Designing a nanobody against a bacterial YybH family protein

Target sequence: MDSIDTLADAYALAVYEKDEAAFLSLYDMDVLVFDAWGPWSYEGRDAWAAMVRDWFASLGEERVKVTFTPEKSLVGDDWAVWCATTRYAAVAPSGEELRALENRTSWSLRRRDGRWRIVHEHSSGPADFETLKVTLHRP

Starting nanobody, numbered sequentially rather than by an antibody scheme: QVQLQESGGGLVQPGGSLRLSCAASGSSIRYSVVGWYRQAPGKQRELVAAILGEVNTNYADSVKGRFTISRDNAKNTVYLQMNSLKPEDTAVYYCTAIMPYTLKEYWGQGTQVTVSS

Computed backbone of the complex, before any changes:
């Protein structure tokens, strides 16, 4: 992507459209993903693609509307760190919001041939020390 | 879209065993939290067991040591092995799958388990 802001918009659009190819094009081939859900990590774009394919297929008629609230960025010439609060909302075909939750997203980005790609993604919510439950809404 | 179909319920004597199966179709449940709930007559539906991945399991206190949840991702199927069954285990057992991100829930129609002396 030409800019980091464009990358976030492309992420949201690809998820909404359930467009696997567009979504995966945002990621480096050797990406490492520490996702908030599921296994400990996804190593490489192929492993991440398998999860994304299953996720999109599981949505039925629902779509997911992703909204980023940028928190911090550190941008060099060919690398960047970008952090946001990310809201995922399930949306019915009517447009009605059914459910929503939030987590925290950090991207490590590399720029090659004029394009920014995600080389590492970390998403999480904080875990409570006593209950071990994860908080999925920004206070 | 996911469809869940339970099987393996029935009538069994106290101390006996049953194995429930939950076959998923439509989409894979590999990356979901899959579980079993039960509802006895006049009682609220309660979590019995849940599994994420292959080894991350959670059990209700009333079934610990007697019930084992497992999954076979190649068959897109989840199992509940029920040993040392008691009359208080009598209930309709429901298979569930909770998908990542927006936590969409899928439920089966239920299978009756009756434990009678």
């Amino acid at each position: 992507m030409d800019s980091i802001d464009t990358l976030a918009d492309a992420y949201a659009l690809a998820v909404y459209e359930k467009d696997e190819a567009a979504f995966l094009s945002l990621y480096d081939m050797d990406v490492l993903v520490f996702d908030a859900w599921g296994p400990w990590s996804y190593e490489g774009r192929d492993a991440w693609a398998a999860m994304v394919r299953d996720w999109f297929a599981s949505l039925g008629e629902e779509r997911v509307k992703v909204t980023f609230t940028p928190e911090k960025s550190l941008v060099g010439d060919d690398w960047a760190v970008w952090c946001a609060t990310t809201r995922y909302a399930a949306v019915a075909p009517s447009g009605e919001e059914l459910r929503a939750l939030e987590n925290r997203t950090s991207w490590s980005l590399r720029r090659r041939d004029g394009r920014w790609r995600i080389v590492h993604e970390h998403s999480s919510g904080p875990a409570d020390f006593e209950t071990l439950k994860v908080t999925l809404h920004r206070p | 879209q996911v469809q869940l179909q339970e099987s393996g319920g029935g009538l069994v004597q106290p101390g006996g065993s049953l194995r429930l199966s939950c076959a998923a179709s439509g989409s894979s449940i590999r990356y979901s939290v899959v579980g079993w709930y039960r509802q006895a007559p006049g009682k609220q539906r309660e979590l019995v067991a849940a599994i994420l991945g292959e080894v991350n399991t959670n059990y209700a206190d009333s079934v610990k040591g007697r019930f084992t949840i497992s999954r076979d991702n190649a068959k897109n199927t989840v199992y509940l092995q029920m040993n040392s069954l008691k009359p208080e285990d009598t209930a309709v057992y429901y298979c569930t799958a909770i998908m990542p991100y927006t936590l969409k829930e899928y439920w089966g129609q239920g299978t009756q388990v009756t434990v009678s002396s």

All structures and binding outcomes here are computed predictions, and none has been tested by experiment.

1. Is the binder edit Ile98→Arg affinity-enhancing, affinity-reducing or neutral? It is predicted to enhance affinity over the starting design. Position 98 lies in CDR3, but neither the hydrophobic isoleucine nor the charged arginine keeps a steady contact with the target, so the contacts do not explain the gain. The Arg98 variant becomes the running best.

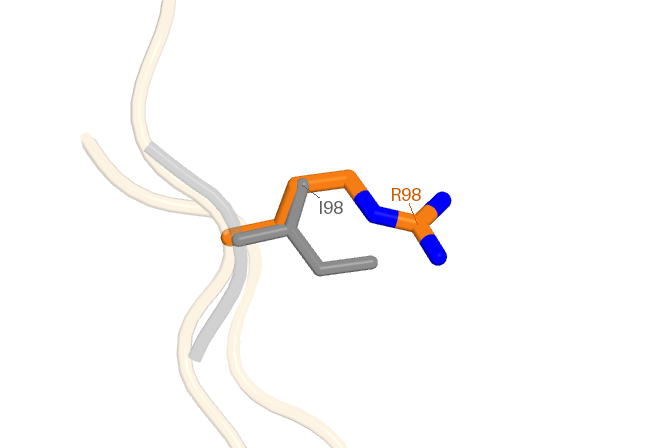
Ile98→Arg, with the old side chain in gray and the new in orange; target residues, blue in other close-ups, are too distant to appear. The close-ups each come from a single predicted structure, whose polar contacts are dashed; some don't hold up in repeat predictions, and the text doesn't count them.

2. Leu52→Ser in the binder's CDR2 would impair recognition of the target: true? Not true; predicted recognition stays about steady. The leucine only grazes target Gly38, and the serine makes no lasting contact, so there seems to be little to lose. The running best keeps Leu52.

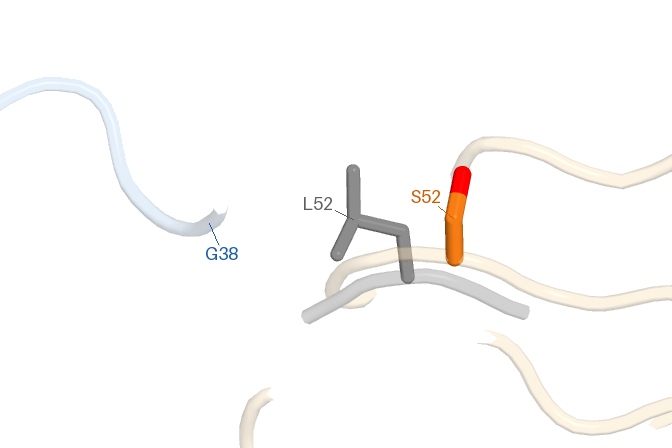
Leu52→Ser beside target Gly38.

3. Does Thr102→Leu in the binder's CDR3 compromise recognition? Yes, predicted recognition is severely compromised. The threonine nestles against target Val64, Tyr88, Ala89 and Ala90, while its backbone hydrogen-bonds to target Arg99. With leucine, the complex cannot be modelled reliably. These strand residues may suit a compact side chain better than a longer one. The edit is dropped.

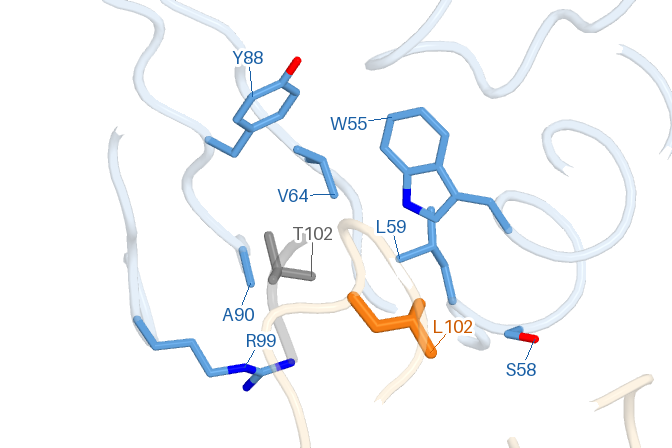
Thr102→Leu among target residues including Val64, Tyr88, Ala90 and Arg99.

4. Is there any binding penalty from making Tyr31→Lys and Tyr101→Phe together in the binder? Yes, a large predicted penalty. In CDR1, Tyr31 rests against target Pro39, Tyr42, Ala50, Met51 and Asp54. In CDR3, Tyr101 hydrogen-bonds to target Asp35 and sits among target Trp37, Met51, Trp55 and Tyr88. The variant has no dependable placement on the target. Lysine removes a broad ring and phenylalanine removes a hydrogen-bonding hydroxyl; either loss could matter, and this round cannot separate them. Both tyrosines stay.

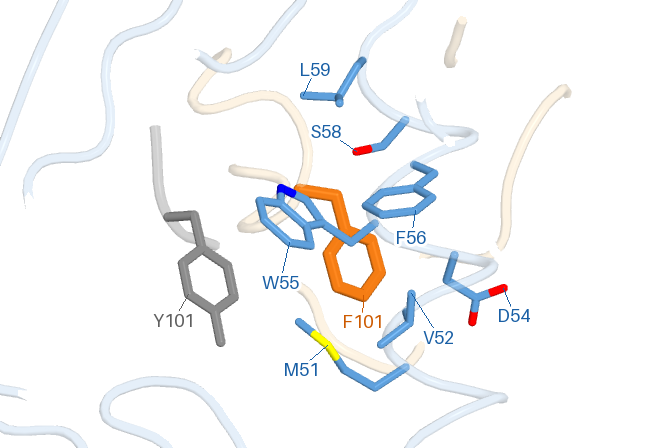
Tyr101→Phe, with the variant laid onto the earlier design's pose, near target residues including Met51, Asp54, Trp55 and Ser58.

5. How should the binder's Leu103→Gly variant be classified: affinity-enhancing, affinity-reducing or neutral? Affinity-reducing, as modelled. This CDR3 leucine lies against target Trp37 and Leu101, whereas glycine merely brushes target Arg99 and Leu101. Removing the side chain probably uncovers a hydrophobic patch and may loosen the loop. A new contact between binder Ser27 and target Ser58 does not compensate, and Leu103 is retained.

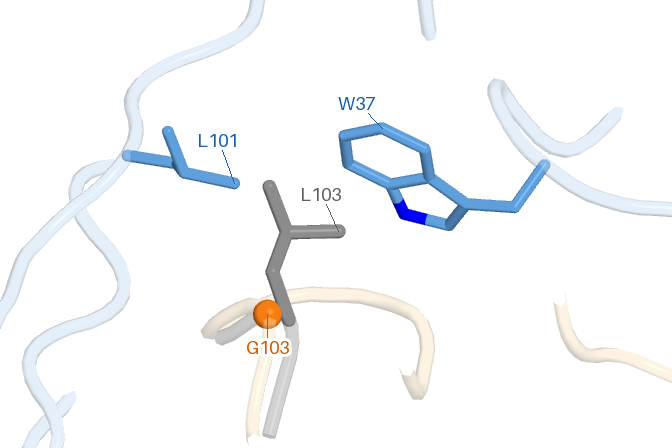
Leu103→Gly with target Trp37 and Leu101.

6. Is it true that Tyr101→Gly in the binder would impair recognition? True, recognition is predicted to be greatly impaired. Glycine has neither a hydroxyl for target Asp35 nor a ring to lay against target Trp37, Met51, Trp55 and Tyr88, and no trustworthy bound arrangement emerges. The tyrosine appears to anchor CDR3 in this largely aromatic site, and it stays.

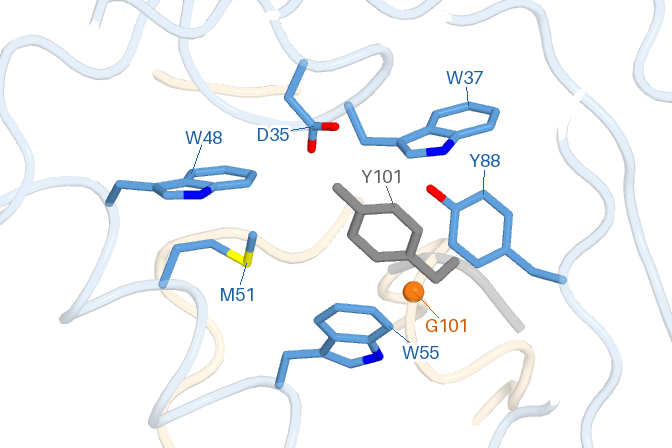
Tyr101→Gly with target Asp35, Trp37, Trp48, Met51, Trp55 and Tyr88.

7. Do Pro100→Arg and Tyr106→Phe, both in the binder's CDR3, compromise recognition? Yes, computed recognition suffers heavily. Arginine keeps the proline's contacts with target Trp37 and Met51 and adds a salt bridge to target Asp35. Phenylalanine, however, loses the tyrosine's hydrogen bond to the backbone of target Ser58. Elsewhere, binder Lys104 gains contact with target Arg99, but binder Gln1 and Ser27 each lose an interaction with target Ala57, and binder Tyr101 leaves target Met51. The loss of proline's rigidity, of the hydroxyl, or of both may outweigh the salt bridge. Neither edit is kept.

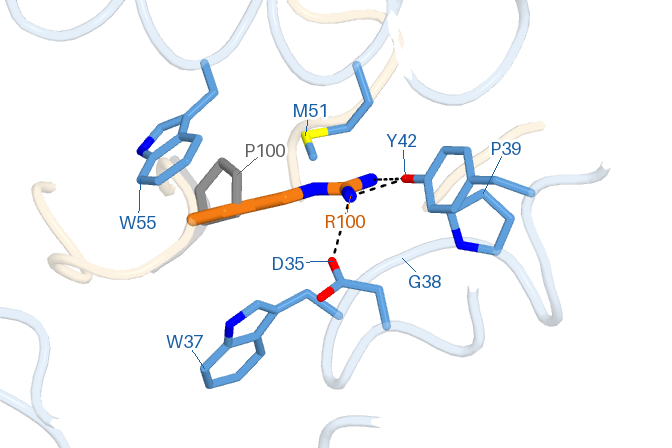
Pro100→Arg near target residues including Asp35, Trp37 and Met51.

8. Any binding penalty from the binder edits Gly53→Ser and Met99→Trp? None; the prediction is a bonus. Position 53, in CDR2, has no stable target contact before or after. In CDR3, tryptophan leans on target Ser58 as methionine does, perhaps covering the helix more fully. Binder Ser27 gains a hydrogen bond to the backbone of target Asp54 and contact with target Ser58, and the backbone of binder Pro100 bonds to target Trp55. Meanwhile, binder Gln1 releases target Ala57 and Gly60. Neither edit can be credited alone, and both join Arg98 in the running best.

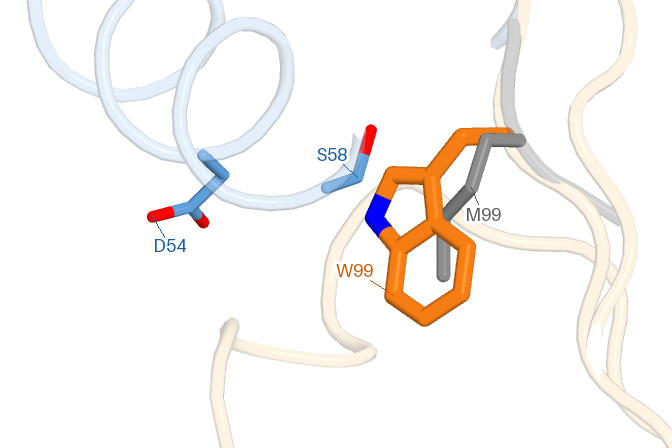
Met99→Trp with target Asp54 and Ser58.

9. On this updated binder, does Thr102→Leu count as affinity-enhancing, affinity-reducing or neutral? It is predicted to reduce affinity sharply, as in round 3. This time the leucine is modelled with all the threonine's contacts, and it also reaches target Ala100 and Leu101. Binder Val2 picks up target Ser58, and binder Tyr101 presses against target Asp35. Yet binder Pro100 loses its backbone bond to target Trp55, and binder Leu103 comes away from target Leu101. The extra bulk seems to win contacts at its neighbours' expense. Thr102 remains.

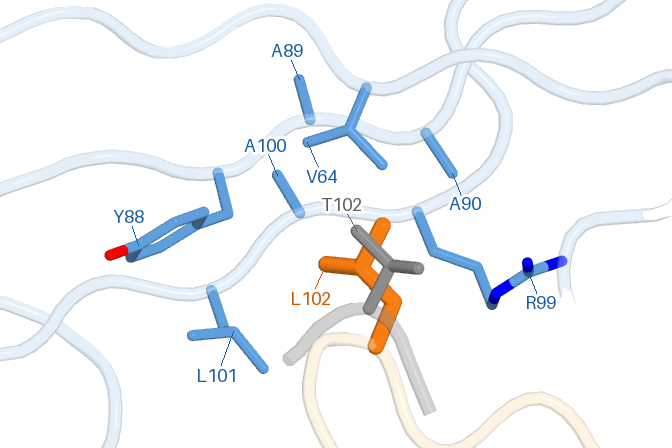
Thr102→Leu with target Val64, Tyr88, Ala89, Ala90, Arg99, Ala100 and Leu101.

10. Ser27→Lys with Arg30→Lys in the binder's CDR1 would impair recognition: true or false? True, and the predicted loss is large. Ser27 hydrogen-bonds to the backbone of target Asp54 and fits against target Ala57 and Ser58, while Arg30 only skims target Asp54. The variant's position on the target is too uncertain to describe. A long lysine may not fit where serine approaches the helix so closely, although the edit at position 30 could also contribute. Both are discarded.

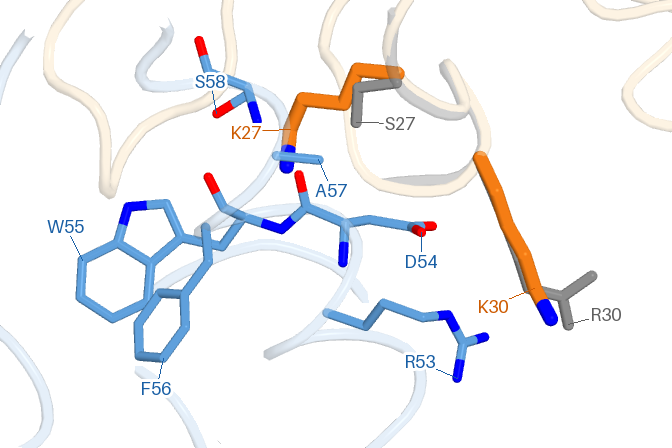
Ser27→Lys and Arg30→Lys, with the variant laid onto the earlier design's pose, beside target Arg53 through Ser58.

11. Does Leu52→Ser compromise recognition when made in the current running best? No, predicted recognition improves. Neither residue at position 52 holds a target contact, but nearby binder Glu54 now settles against target Gly38 and Pro39. The smaller side chain may let CDR2 shift toward that target loop. Since the same edit is neutral in round 2, its benefit seems to depend on binder Ser53, Trp99 or both. Ser52 is carried forward.

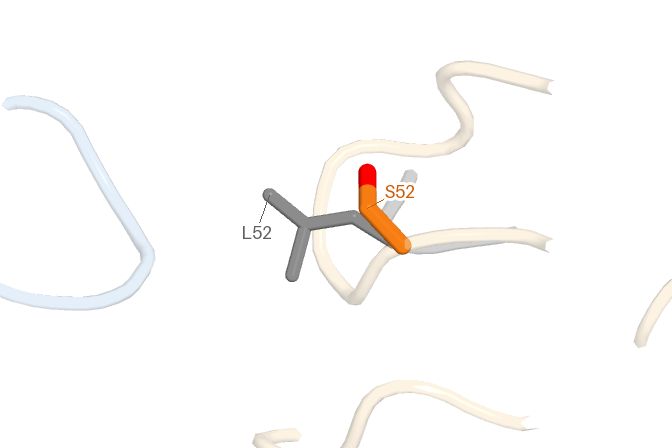
Leu52→Ser, with no target residue near enough to be drawn.

12. Does the binder pay any penalty for Tyr101→Gln? Yes, a steep penalty in predicted binding. Glutamine still meets target Trp37 and Trp55, but gives up target Met51 and Tyr88 and the hydrogen bond to target Asp35. Binder Ser27 and Tyr31 also shed contacts, and binder Lys104 comes near the like charge of target Arg99, although binder Gln1 regains target Ala57 and Gly60. A flexible amide apparently cannot replace a ring that both fills the site and positions a hydroxyl. The running best is unchanged.

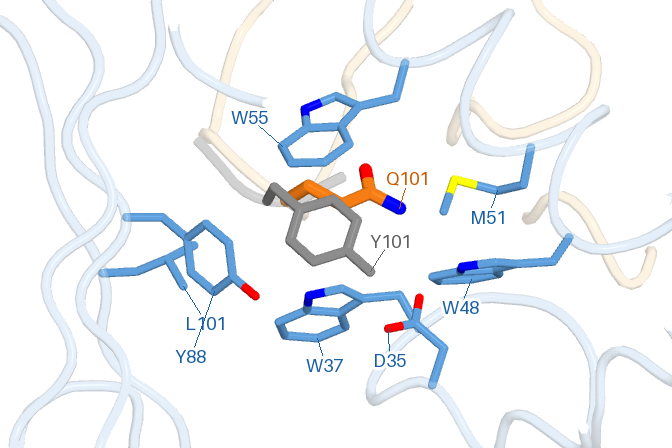
Tyr101→Gln among target residues including Asp35, Trp37, Met51, Trp55 and Tyr88.

13. Would Tyr31→Phe enhance the binder's affinity, reduce it or leave it unchanged? It is expected to reduce it. Phenylalanine retains target Pro39, Tyr42, Met51 and Asp54 and adds target Ala50, and binder Val2, Trp99 and Tyr101 also gain contacts. The losses appear in CDR3, where binder Thr102 parts from target Val64, Tyr88 and Ala89. The hydroxyl may influence how the whole binder sits, though its local contacts do not show how. Tyr31 is kept.

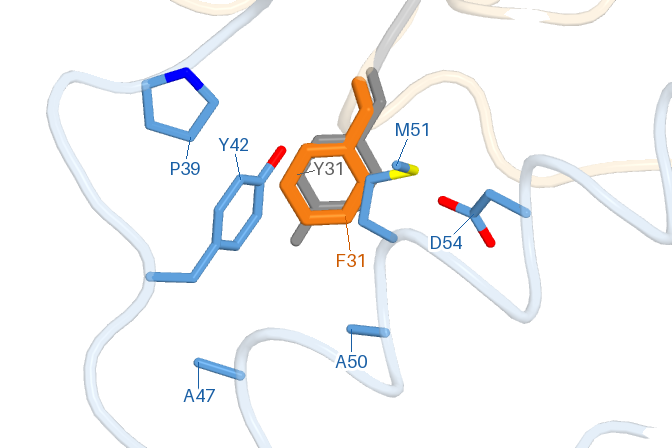
Tyr31→Phe with target Pro39, Tyr42, Ala47, Ala50, Met51 and Asp54.

14. Pairing Tyr31→Phe with Thr102→Ser in the binder would impair recognition: is that so? It is; modelled recognition declines. Phenylalanine makes the same contacts as in round 13. Serine, lacking threonine's methyl group, trades snug packing and the backbone bond to target Arg99 for glancing contacts. Binder Leu103 takes up a backbone bond to that arginine but leaves target Trp37. Serine may underfill the site, but Tyr31→Phe is unfavorable by itself, so the serine's share is unknown. Neither edit is adopted.

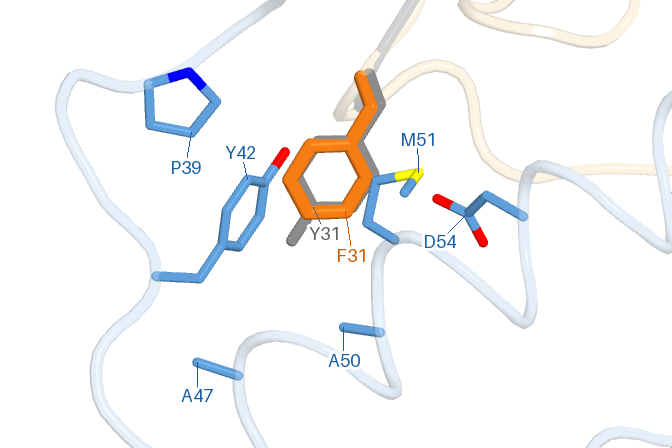
Tyr31→Phe in the paired variant, near target residues including Pro39, Tyr42, Met51 and Asp54.

15. Does Leu103→Phe in the binder compromise recognition? No, predicted recognition is essentially unaffected. Phenylalanine covers target Trp37 and Leu101 as leucine does, and extends to target Leu136 without a clear benefit. Together with the glycine result, this suggests that the position needs hydrophobic bulk but tolerates different shapes. The running best keeps Leu103.

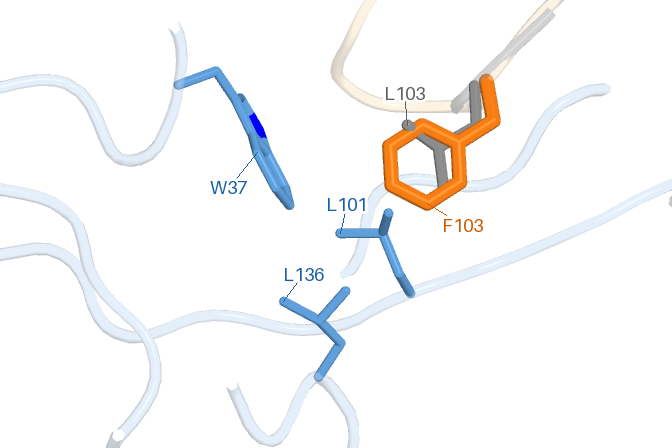
Leu103→Phe with target Trp37, Leu101 and Leu136.

The best design overall carries Leu52→Ser, Gly53→Ser, Ile98→Arg and Met99→Trp. Its interface is modelled with confidence, and it is predicted to bind far better than the starting nanobody.

Final sequence: QVQLQESGGGLVQPGGSLRLSCAASGSSIRYSVVGWYRQAPGKQRELVAAISSEVNTNYADSVKGRFTISRDNAKNTVYLQMNSLKPEDTAVYYCTARWPYTLKEYWGQGTQVTVSS

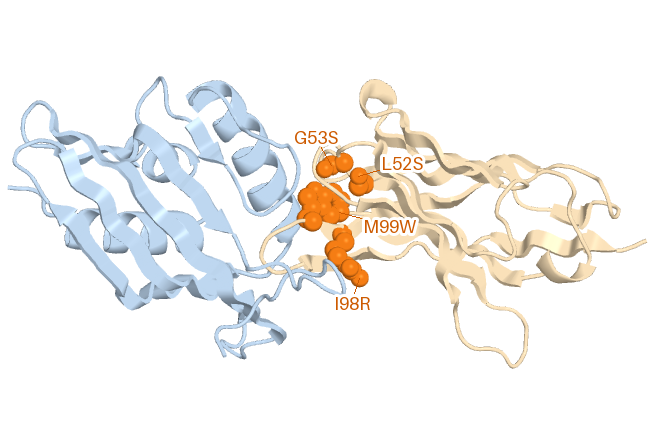
The whole final complex, with the target in pale blue, the binder in pale orange and the side chains that differ from the start as orange spheres.

Against this target, the predictions favor an interface built around the binder's CDR3. Position 101 calls for tyrosine, with its ring among target Trp37, Met51, Trp55 and Tyr88 and its hydroxyl toward target Asp35. Position 102 suits a compact threonine against the target's strands, and position 103 a sizeable hydrophobe, either leucine or phenylalanine. Binder Pro100 and Tyr106 are worth retaining, though they are changed only as a pair, and binder Lys104 supplies a salt bridge to target Glu62 that no edit tests directly. In CDR1, the favored design has a small, hydrogen-bonding Ser27 beside the target helix, Ser28 bonded to target Asp54, and tyrosine rather than phenylalanine at position 31.

The predicted gains come from around this core: binder Arg98, Ser53 together with Trp99, and Ser52 once that pair is present. The predictions argue against leucine at binder position 102, against removing the ring at 101 or the side chain at 103, and against paired lysines at 27 and 30. They also caution against accepting a new contact when it comes at the cost of established ones.